The starting design was a 90-residue minibinder set against a bacterial CheY-like receiver, possibly one domain of a larger protein.

Target sequence: MALSVMIVDDSMIMAQKLKVMLSELGHQVVRISKDGEEAIRDYALVKPDLVTMDITMPGMDGIDTVRAILASFPDARFIMVTSHGQEAMVVRAIDAGALGYVLKPVAKDRLSAMVTRALQHSAQPASHGPRTADVSARSSESESASPGPDVIDS

Starting binder sequence: SEELERLKRKLEHLLDIIEFFIDIAEKGEYEQFSPELMDLIIEWIEKKIEELEKEAEEKGLEDEEIERLLKELEEKAEKLEELFDKYKAQ

This is the structural model for those sequences.
């Protein structure tokens, strides 16, 4: 199954490495954003299944970017890309809503594990708090019947 | 009820995060941690659990599921701390 991935990184070399790894894992990089402001606009347009986010960027840092996107798109899924010596920033990113992280240099098997884990924490619509624990609901839309009659007539 | 659902989602999210760290630690992927990061993670988890417990108490949000999630959070946080302590003792 191919996921759509947006990469946010100001390093062209790193973005290209991630793109190759994700393609080899069977996923499609649908956008590369070079800073946080670009990422916010791009997310709204593309709505990718997953974002890989460099933790430090000039200007708006990756943590601020995660917060900004989650404010409008609470189902967005982030894996932070980080370096040694950024431990406090890793915790701040998790606090902001990131699902996990990978350390540079990024190993393909670590990236694969993080993508798999992000999928296990699939986004939930705000109208249903609990995530469905199984995939049996994935193909049927009959479960989307909204309880509109009780509320709308008022 | 909107506050109750929001609190449940916060608790479930924190639980997912703790399980993520437990998974890394159980797989022996220690290059993903430093002793400093381990300490920061535990401090953050303890702070978040305390904040969520306080939110539940102050807002009078009592529910069997809230109590279950808080208990599970505490159990998983203790497990993670034990895993980290074993690693740091090496």
């Amino acid at each position: 199954m191919a996921l759509s991935v947006m990469i946010v990184d100001d390093s062209m070399i790193m973005a290209q490495k991630l793109k190759v790894m994700l393609s080899e894992l069977g996923h499609q990089v649908v956008r590369i954003s070079k800073d946080g402001e670009e990422a916010i606009r791009d997310y709204a347009l593309v709505k990718p299944d997953l974002v890989t986010m460099d933790i430090t960027m000039p200007g708006m840092d990756g943590i601020d970017t995660v917060r900004a996107i989650l404010a409008s798109f609470p189902d967005a899924r982030f894996i932070m890309v980080t370096s040694h010596g950024q431990e406090a920033m890793v915790v701040r990113a998790i606090d902001a809503g990131a699902l996990g992280y990978v350390l540079k240099p990024v190993a393909k098997d670590r990236l694969s594990a993080m993508v798999t884990r992000a999928l296990q924490h699939s986004a939930q619509p705000a109208s249903h708090g609990p995530r469905t624990a199984d995939v049996s609901a994935r193909s049927s839309e009959s479960e989307s019947a909204s309880p509109g009659p009780d509320v709308i007539d008022s | 009820s909107e506050e109750l659902e929001r609190l449940k989602r916060k608790l479930e999210h924190l639980l997912d995060i703790i399980e993520f760290f437990i998974d890394i630690a159980e797989k022996g992927e220690y290059e993903q941690f430093s002793p400093e990061l381990m300490d920061l993670i535990i401090e953050w988890i303890e702070k978040k659990i305390e904040e969520l417990e306080k939110e539940a108490e102050e807002k009078g949000l009592e529910d069997e599921e809230i109590e279950r999630l808080l208990k599970e959070l505490e159990e998983k946080a203790e497990k993670l701390e034990e895993l980290f302590d074993k690693y740091k003792a090496q």

All the structures and binding changes described here came from a computational model, and none was observed in an experiment.

The binder met the target with two helices and the loop between them. On helix 1, Asp16 rested against the target's His121 and Ile17 against its Ile94, while Phe20 touched the target's Gly100, Tyr101, Met114 and Arg117. In the loop, Glu29 formed a salt bridge with target Arg110, Gln32 made a backbone hydrogen bond to target Tyr101, and Ser34 hydrogen-bonded to target Glu87.

Helix 2 placed Glu36 near that same target glutamate, despite their matching charges. Its Leu37, Leu40 and Trp44 covered the target helix bearing Glu87, Ala88, Val90 and Val91. The target's Asp95 took a hydrogen bond from Trp44 and a salt bridge from Lys48.

## Candidate 1: position 16

The change p.Asp16Ala, in helix 1, reduced predicted binding. The aspartate had leaned on the target's His121, whereas alanine held no lasting contact with the target, and the binder shifted. Alanine generally suits a helix, but a lone methyl group was probably too short to reach the histidine. The starting sequence remained the working design.

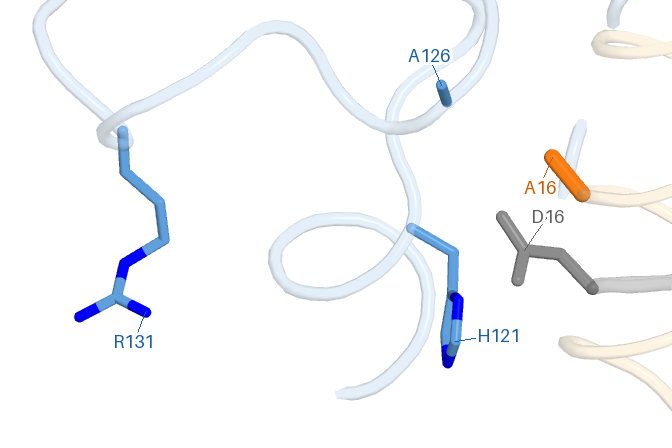
The site of p.Asp16Ala with target His121, Ala126 and Arg131; in the close-ups, the old side chain is gray, the new one orange and the target's residues blue. Only one of the repeated predictions is pictured each time, with dashes for its possible hydrogen bonds; the text counts only contacts that most of the models share.

## Candidate 2: position 20

With p.Phe20Ile, also in helix 1, the modelled interface improved greatly. Phenylalanine had touched the target's Gly100, Tyr101, Met114 and Arg117. The smaller isoleucine kept Arg117, gave up the other three and reached His121.

The binder also settled differently, bringing its neighbouring residues into play. Ile17 now met target Leu99, Ile24 lay against target Arg117, and Asp23 formed a salt bridge with that arginine. One reading is that the bulky ring had held helix 1 in a poorer position, and a compact hydrophobic side chain let more of the helix engage. This candidate became the working design.

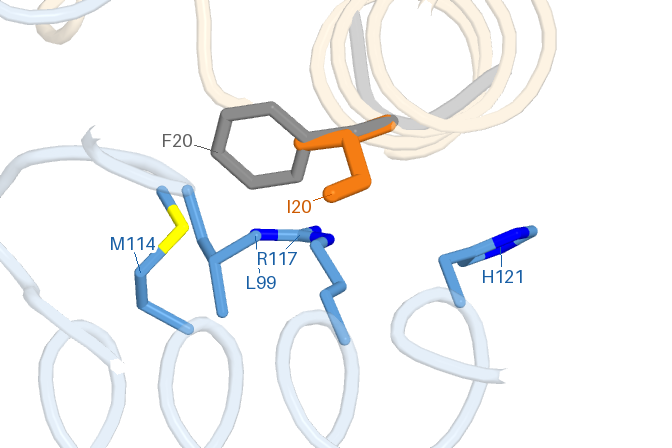
The site of p.Phe20Ile, with the old binder laid onto the new pose, beside target Leu99, Met114, Arg117 and His121.

## Candidate 3: position 40

The helix 2 change p.Leu40Ile was far inferior by the score. Leucine had sat against the target's Glu87 and Ala88, and isoleucine kept both and added Val91. But the binder moved. Although its Phe21 gained target Ile94, its Ile17 left Leu99, its Ile20 left His121, and its Glu29 lost a salt bridge to the target's Arg117.

Isoleucine branches closer to the backbone than leucine, and that difference in shape may have unsettled contacts across the interface. Leu40 was kept.

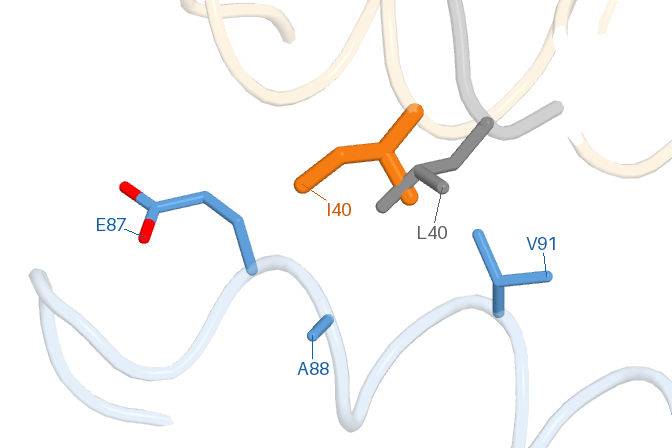
The site of p.Leu40Ile with target Glu87, Ala88 and Val91.

## Candidate 4: position 29

In the loop, p.Glu29Asp made the modelled interface deteriorate sharply. Glutamate had lain along the target's Arg110 and formed salt bridges with both Arg110 and Arg117. Aspartate sustained none of these contacts. The pose shifted, and a new contact between binder Phe21 and target Ile94 did not make up the loss.

Both side chains are negative, but aspartate is one methylene shorter, so reach was the likely problem. The working design kept Glu29.

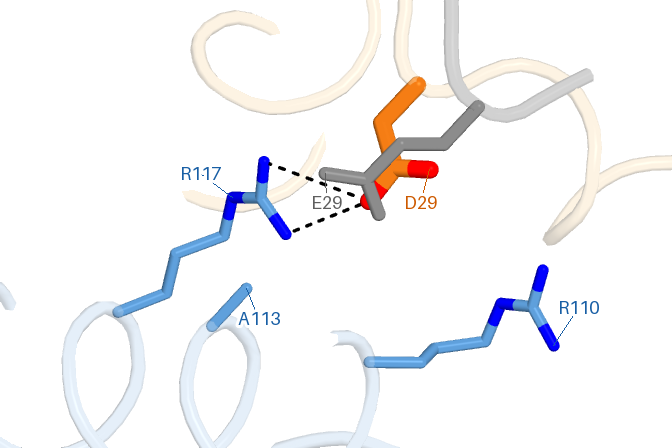
The site of p.Glu29Asp with target Arg110, Ala113 and Arg117.

## Candidate 5: position 47

Predicted binding fell with p.Lys47Met in helix 2. Neither lysine nor methionine kept a regular contact with the target, though the binder's placement changed. The change removed a positive charge, but the contacts did not explain the result, and Lys47 stayed.

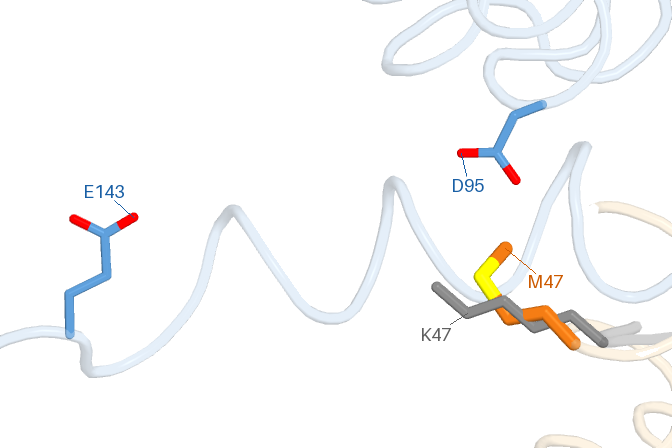
The site of p.Lys47Met with target Asp95 and Glu143.

## Candidate 6: position 50

Further along helix 2, p.Glu50Thr left predicted binding essentially unchanged. The pose moved, but neither the glutamate nor the threonine engaged the target consistently. That fitted a position with little part in the interface, and the change was not carried forward.

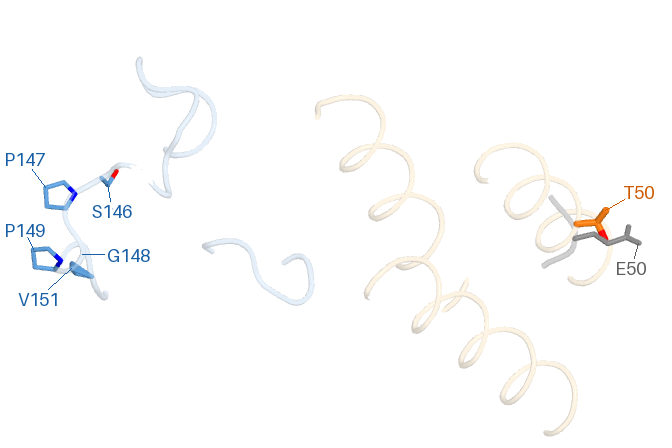
The site of p.Glu50Thr with target Ser146, Pro147, Gly148, Pro149 and Val151.

## Candidate 7: position 23

The candidate carrying p.Asp23Ser, in helix 1, was inferior by the score. Aspartate had formed a salt bridge with the target's Arg117. Serine still touched that arginine and hydrogen-bonded to it, and in the shifted pose the binder's Lys27 no longer held its positive charge close by.

Even with that possible repulsion eased, a neutral hydroxyl appeared to be a poorer partner for arginine than a carboxylate. Asp23 was retained.

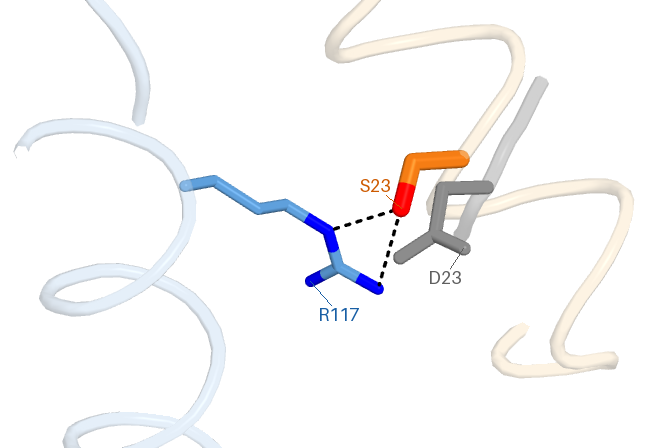
The site of p.Asp23Ser with target Arg117.

## Candidate 8: positions 46 and 53

Two helix 2 changes, p.Glu46Asn and p.Glu53Leu, together made no appreciable difference to predicted binding. Neither position had a persistent target contact before or after, although the binder shifted. Losing these two negative charges seemed tolerable, at least as a pair, and the working design stayed as it was.

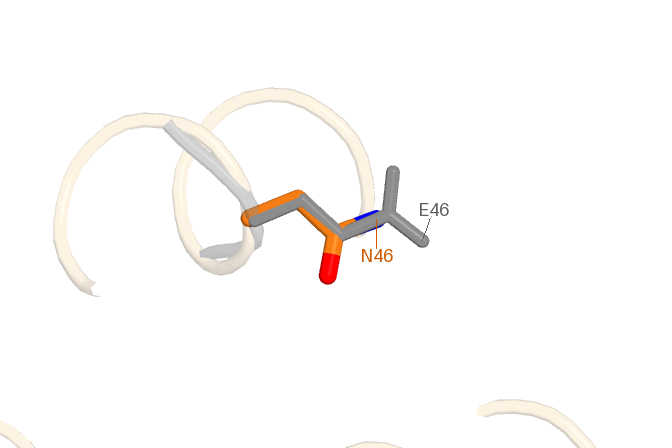
The site of p.Glu46Asn, with the old binder laid onto the new pose and no target residue close enough to be drawn.

## Candidate 9: positions 17 and 19

When p.Ile17Val and p.Glu19Ser were made together in helix 1, the modelled interface improved. Isoleucine had contacted the target's Ile94 and Leu99, and valine kept only Ile94. Glutamate had rested on the target's His121, which serine only grazed.

As the binder repositioned, its Ile20 picked up target Leu99. Its His13 also hydrogen-bonded to the backbone of target Ile94 and settled against Gly97. Smaller side chains may have made room for these contacts, but neither change was tested alone, so the gain belonged to the pair. Both joined p.Phe20Ile in the working design.

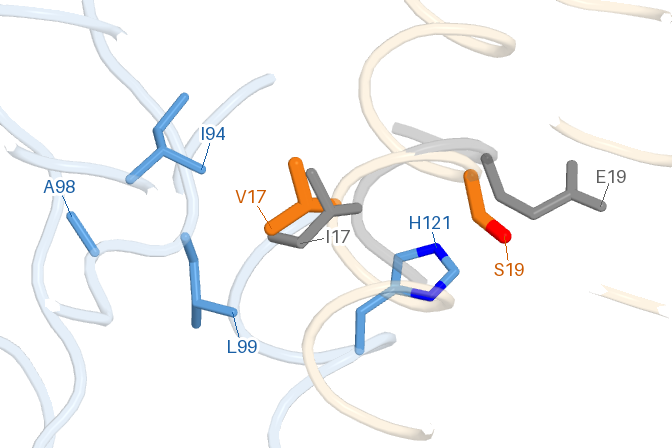
The sites of p.Ile17Val and p.Glu19Ser with target Ile94, Ala98, Leu99 and His121.

## Candidate 10: position 40

Predicted binding dropped steeply with p.Leu40Tyr. Tyrosine preserved leucine's contacts with the target's Glu87 and Ala88 and extended to Val91, while the binder's Glu36 stopped resting against target Glu87.

Isoleucine and tyrosine had now both reached Val91, and both had fared much worse in the predictions. This part of the target helix seemed to suit leucine's particular shape better than either early branching or a large ring. Leu40 remained.

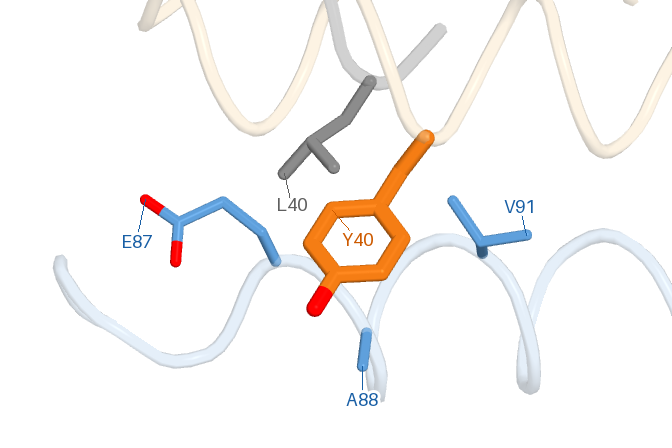
The site of p.Leu40Tyr with target Glu87, Ala88 and Val91.

## Candidate 11: position 23

With p.Asp23Thr, the modelled interface deteriorated. Threonine lay against the target's Arg117 but could not replace aspartate's salt bridge. Elsewhere, binder Ser19 gained contact with target His121, and binder Lys27 was no longer close to Arg117.

Serine and threonine had each stayed in touch with the arginine and each fallen short, pointing to the negative charge as the useful feature. The working design kept its aspartate.

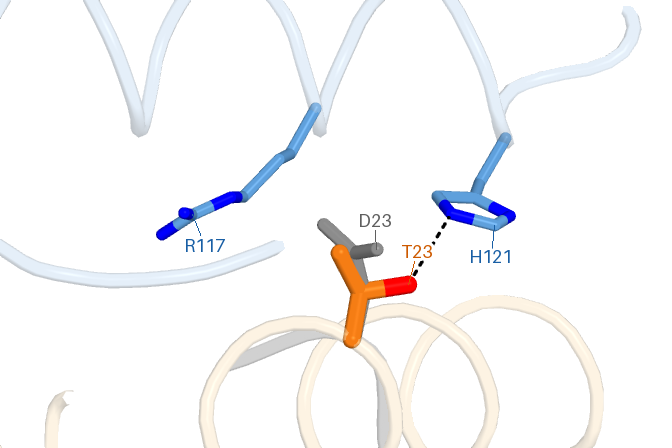
The site of p.Asp23Thr, with the old binder laid onto the new pose, beside target Arg117 and His121.

## Candidate 12: position 24

The helix 1 change p.Ile24Val was about level with the working design by the score. Isoleucine had touched the target's Met114 and Arg117, and the shorter valine reached only Arg117.

Other binder residues may have compensated. Ile20 took up target Met114, Phe21 met target Tyr101, and Gln32 hydrogen-bonded to the backbone of target Leu103. The binder's Lys27 also lost its proximity to Arg117. With no net gain, Ile24 stayed.

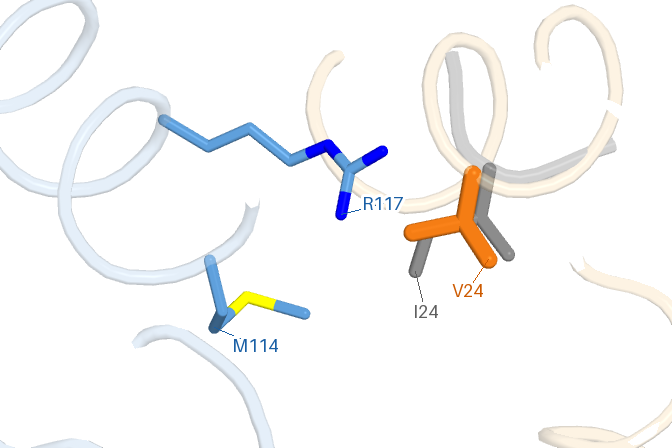
The site of p.Ile24Val with target Met114 and Arg117.

## Candidate 13: positions 13 and 36

Combining p.His13Gln in helix 1 with p.Glu36Asp in helix 2 reduced predicted binding. Histidine had hydrogen-bonded to the backbone of target Ile94 and touched Gly97, and glutamine maintained neither contact. Glu36 had rested against target Glu87 despite their like charges, whereas aspartate made no stable contact.

Any relief from repulsion was apparently outweighed, but the cost could not be divided between the two changes. Neither was adopted.

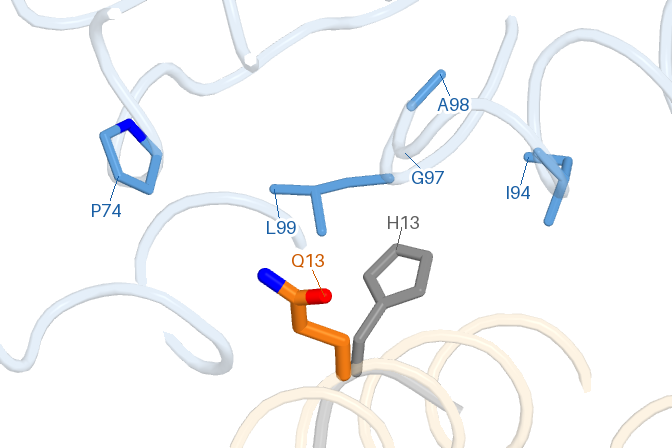
The site of p.His13Gln with target Pro74, Ile94, Gly97, Ala98 and Leu99.

## Candidate 14: positions 37 and 44

The helix 2 pair p.Leu37His and p.Trp44Arg proved far inferior by the score. Leucine had nestled against the target's Glu87, Val90 and Tyr101. Tryptophan had covered its Val91, Ile94 and Asp95 and donated a hydrogen bond to Asp95. After the changes, the binder could not be placed reliably, so no new contacts could be described.

Putting polar and charged groups on this largely hydrophobic surface was a plausible cause, though neither change could be singled out. Both original residues were kept.

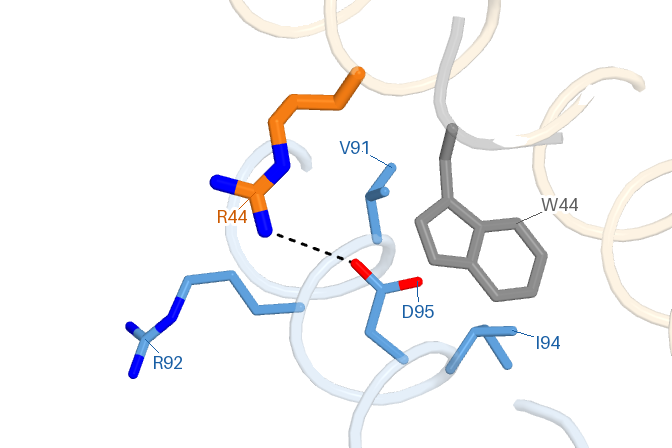
The site of p.Trp44Arg with target Val91, Arg92, Ile94 and Asp95.

## Candidate 15: position 13

On its own, p.His13Glu greatly reduced predicted binding. Histidine's hydrogen bond to the backbone of target Ile94 and its contact with Gly97 both disappeared, and glutamate found no steady replacement.

A histidine ring can donate a hydrogen bond to a backbone carbonyl, which a charged carboxylate cannot do. Yet glutamine, also a donor, had lost these contacts in its paired candidate, so the ring's shape probably mattered too. His13 remained.

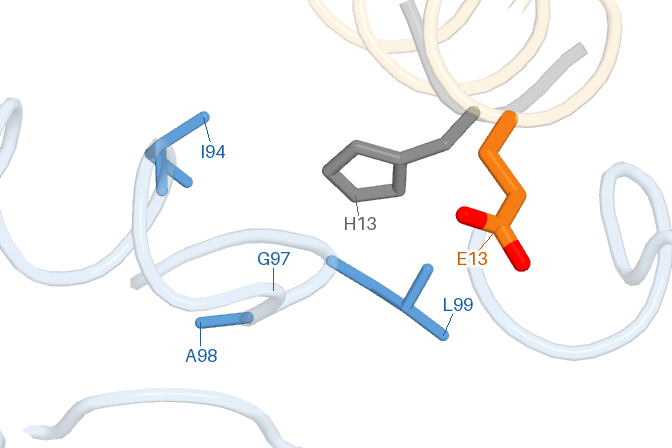
The site of p.His13Glu with target Ile94, Gly97, Ala98 and Leu99.

## Candidate 16: position 32

The modelled interface deteriorated with the loop change p.Gln32Leu. Leucine kept the backbone hydrogen bond to target Tyr101 and still lay against that residue, but it exchanged glutamine's contact with target Arg110 for one with Leu103.

A polar amide may have suited the surroundings of the arginine better than a purely hydrocarbon side chain. Gln32 was retained.

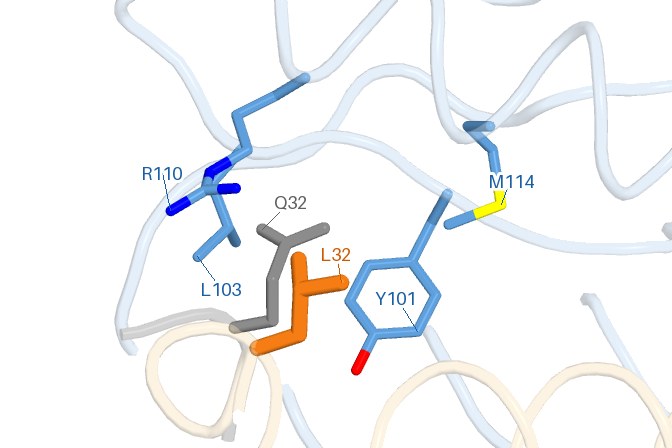
The site of p.Gln32Leu with target Tyr101, Leu103, Arg110 and Met114.

## Candidate 17: position 31

Also in the loop, p.Glu31Asp left predicted binding much the same. The pose shifted, and aspartate formed a salt bridge with the target's Arg110 just as glutamate had. The shortening that was so costly at position 29 was tolerated here, presumably because the arginine remained within reach. The working design kept Glu31.

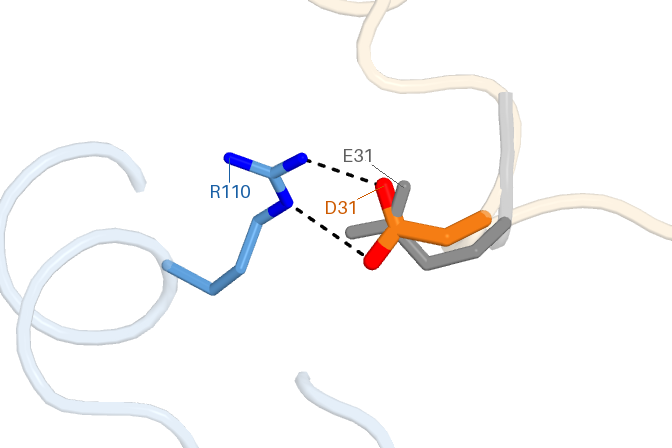
The site of p.Glu31Asp with target Arg110.

## What this target wanted

The best design overall was candidate 9, carrying p.Ile17Val, p.Glu19Ser and p.Phe20Ile. It was far superior to the start by the score, and its interface was predicted with confidence.

Final binder sequence: SEELERLKRKLEHLLDVISIFIDIAEKGEYEQFSPELMDLIIEWIEKKIEELEKEAEEKGLEDEEIERLLKELEEKAEKLEELFDKYKAQ

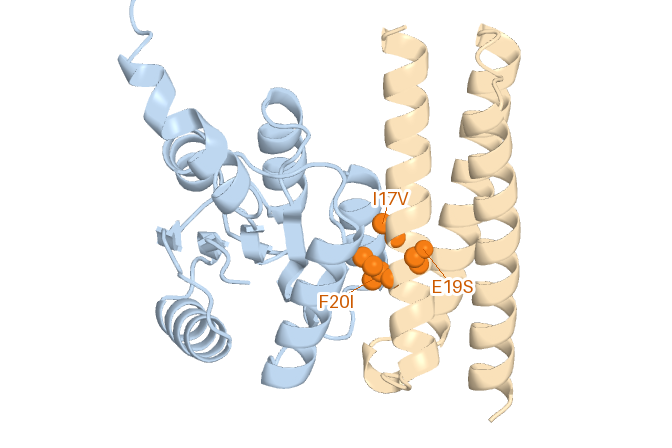
The whole final complex, with the target pale blue, the binder pale orange and the side chains that differ from the start shown as orange spheres.

On binder helix 1, the predictions favored compact hydrophobic side chains: Ile20 against target Leu99, Arg117 and His121, and Val17, introduced together with Ser19, against target Ile94. Position 24 accepted isoleucine or valine. Nearby, they favored His13 at the backbone of target Ile94 and Asp16 against target His121.

Facing the target's Arg110 and Arg117, they favored negative charges with enough reach: aspartate at binder position 23, glutamate at 29 and either acid at 31. Beside these, glutamine was preferred to leucine at 32.

On helix 2, they favored keeping Leu37, Leu40 and Trp44 over the target surface from Glu87 to Asp95, along with Lys47, for reasons the contacts left unclear. The binder's Ser34 and Lys48 supplied polar contacts but were never varied, and the changes tried at 46, 50 and 53 mattered little.

The predictions argued against phenylalanine at binder position 20, isoleucine or tyrosine at 40, glutamate at 13, shortening at 16 or 29, a neutral residue at 23, and polar replacements at 37 and 44 together.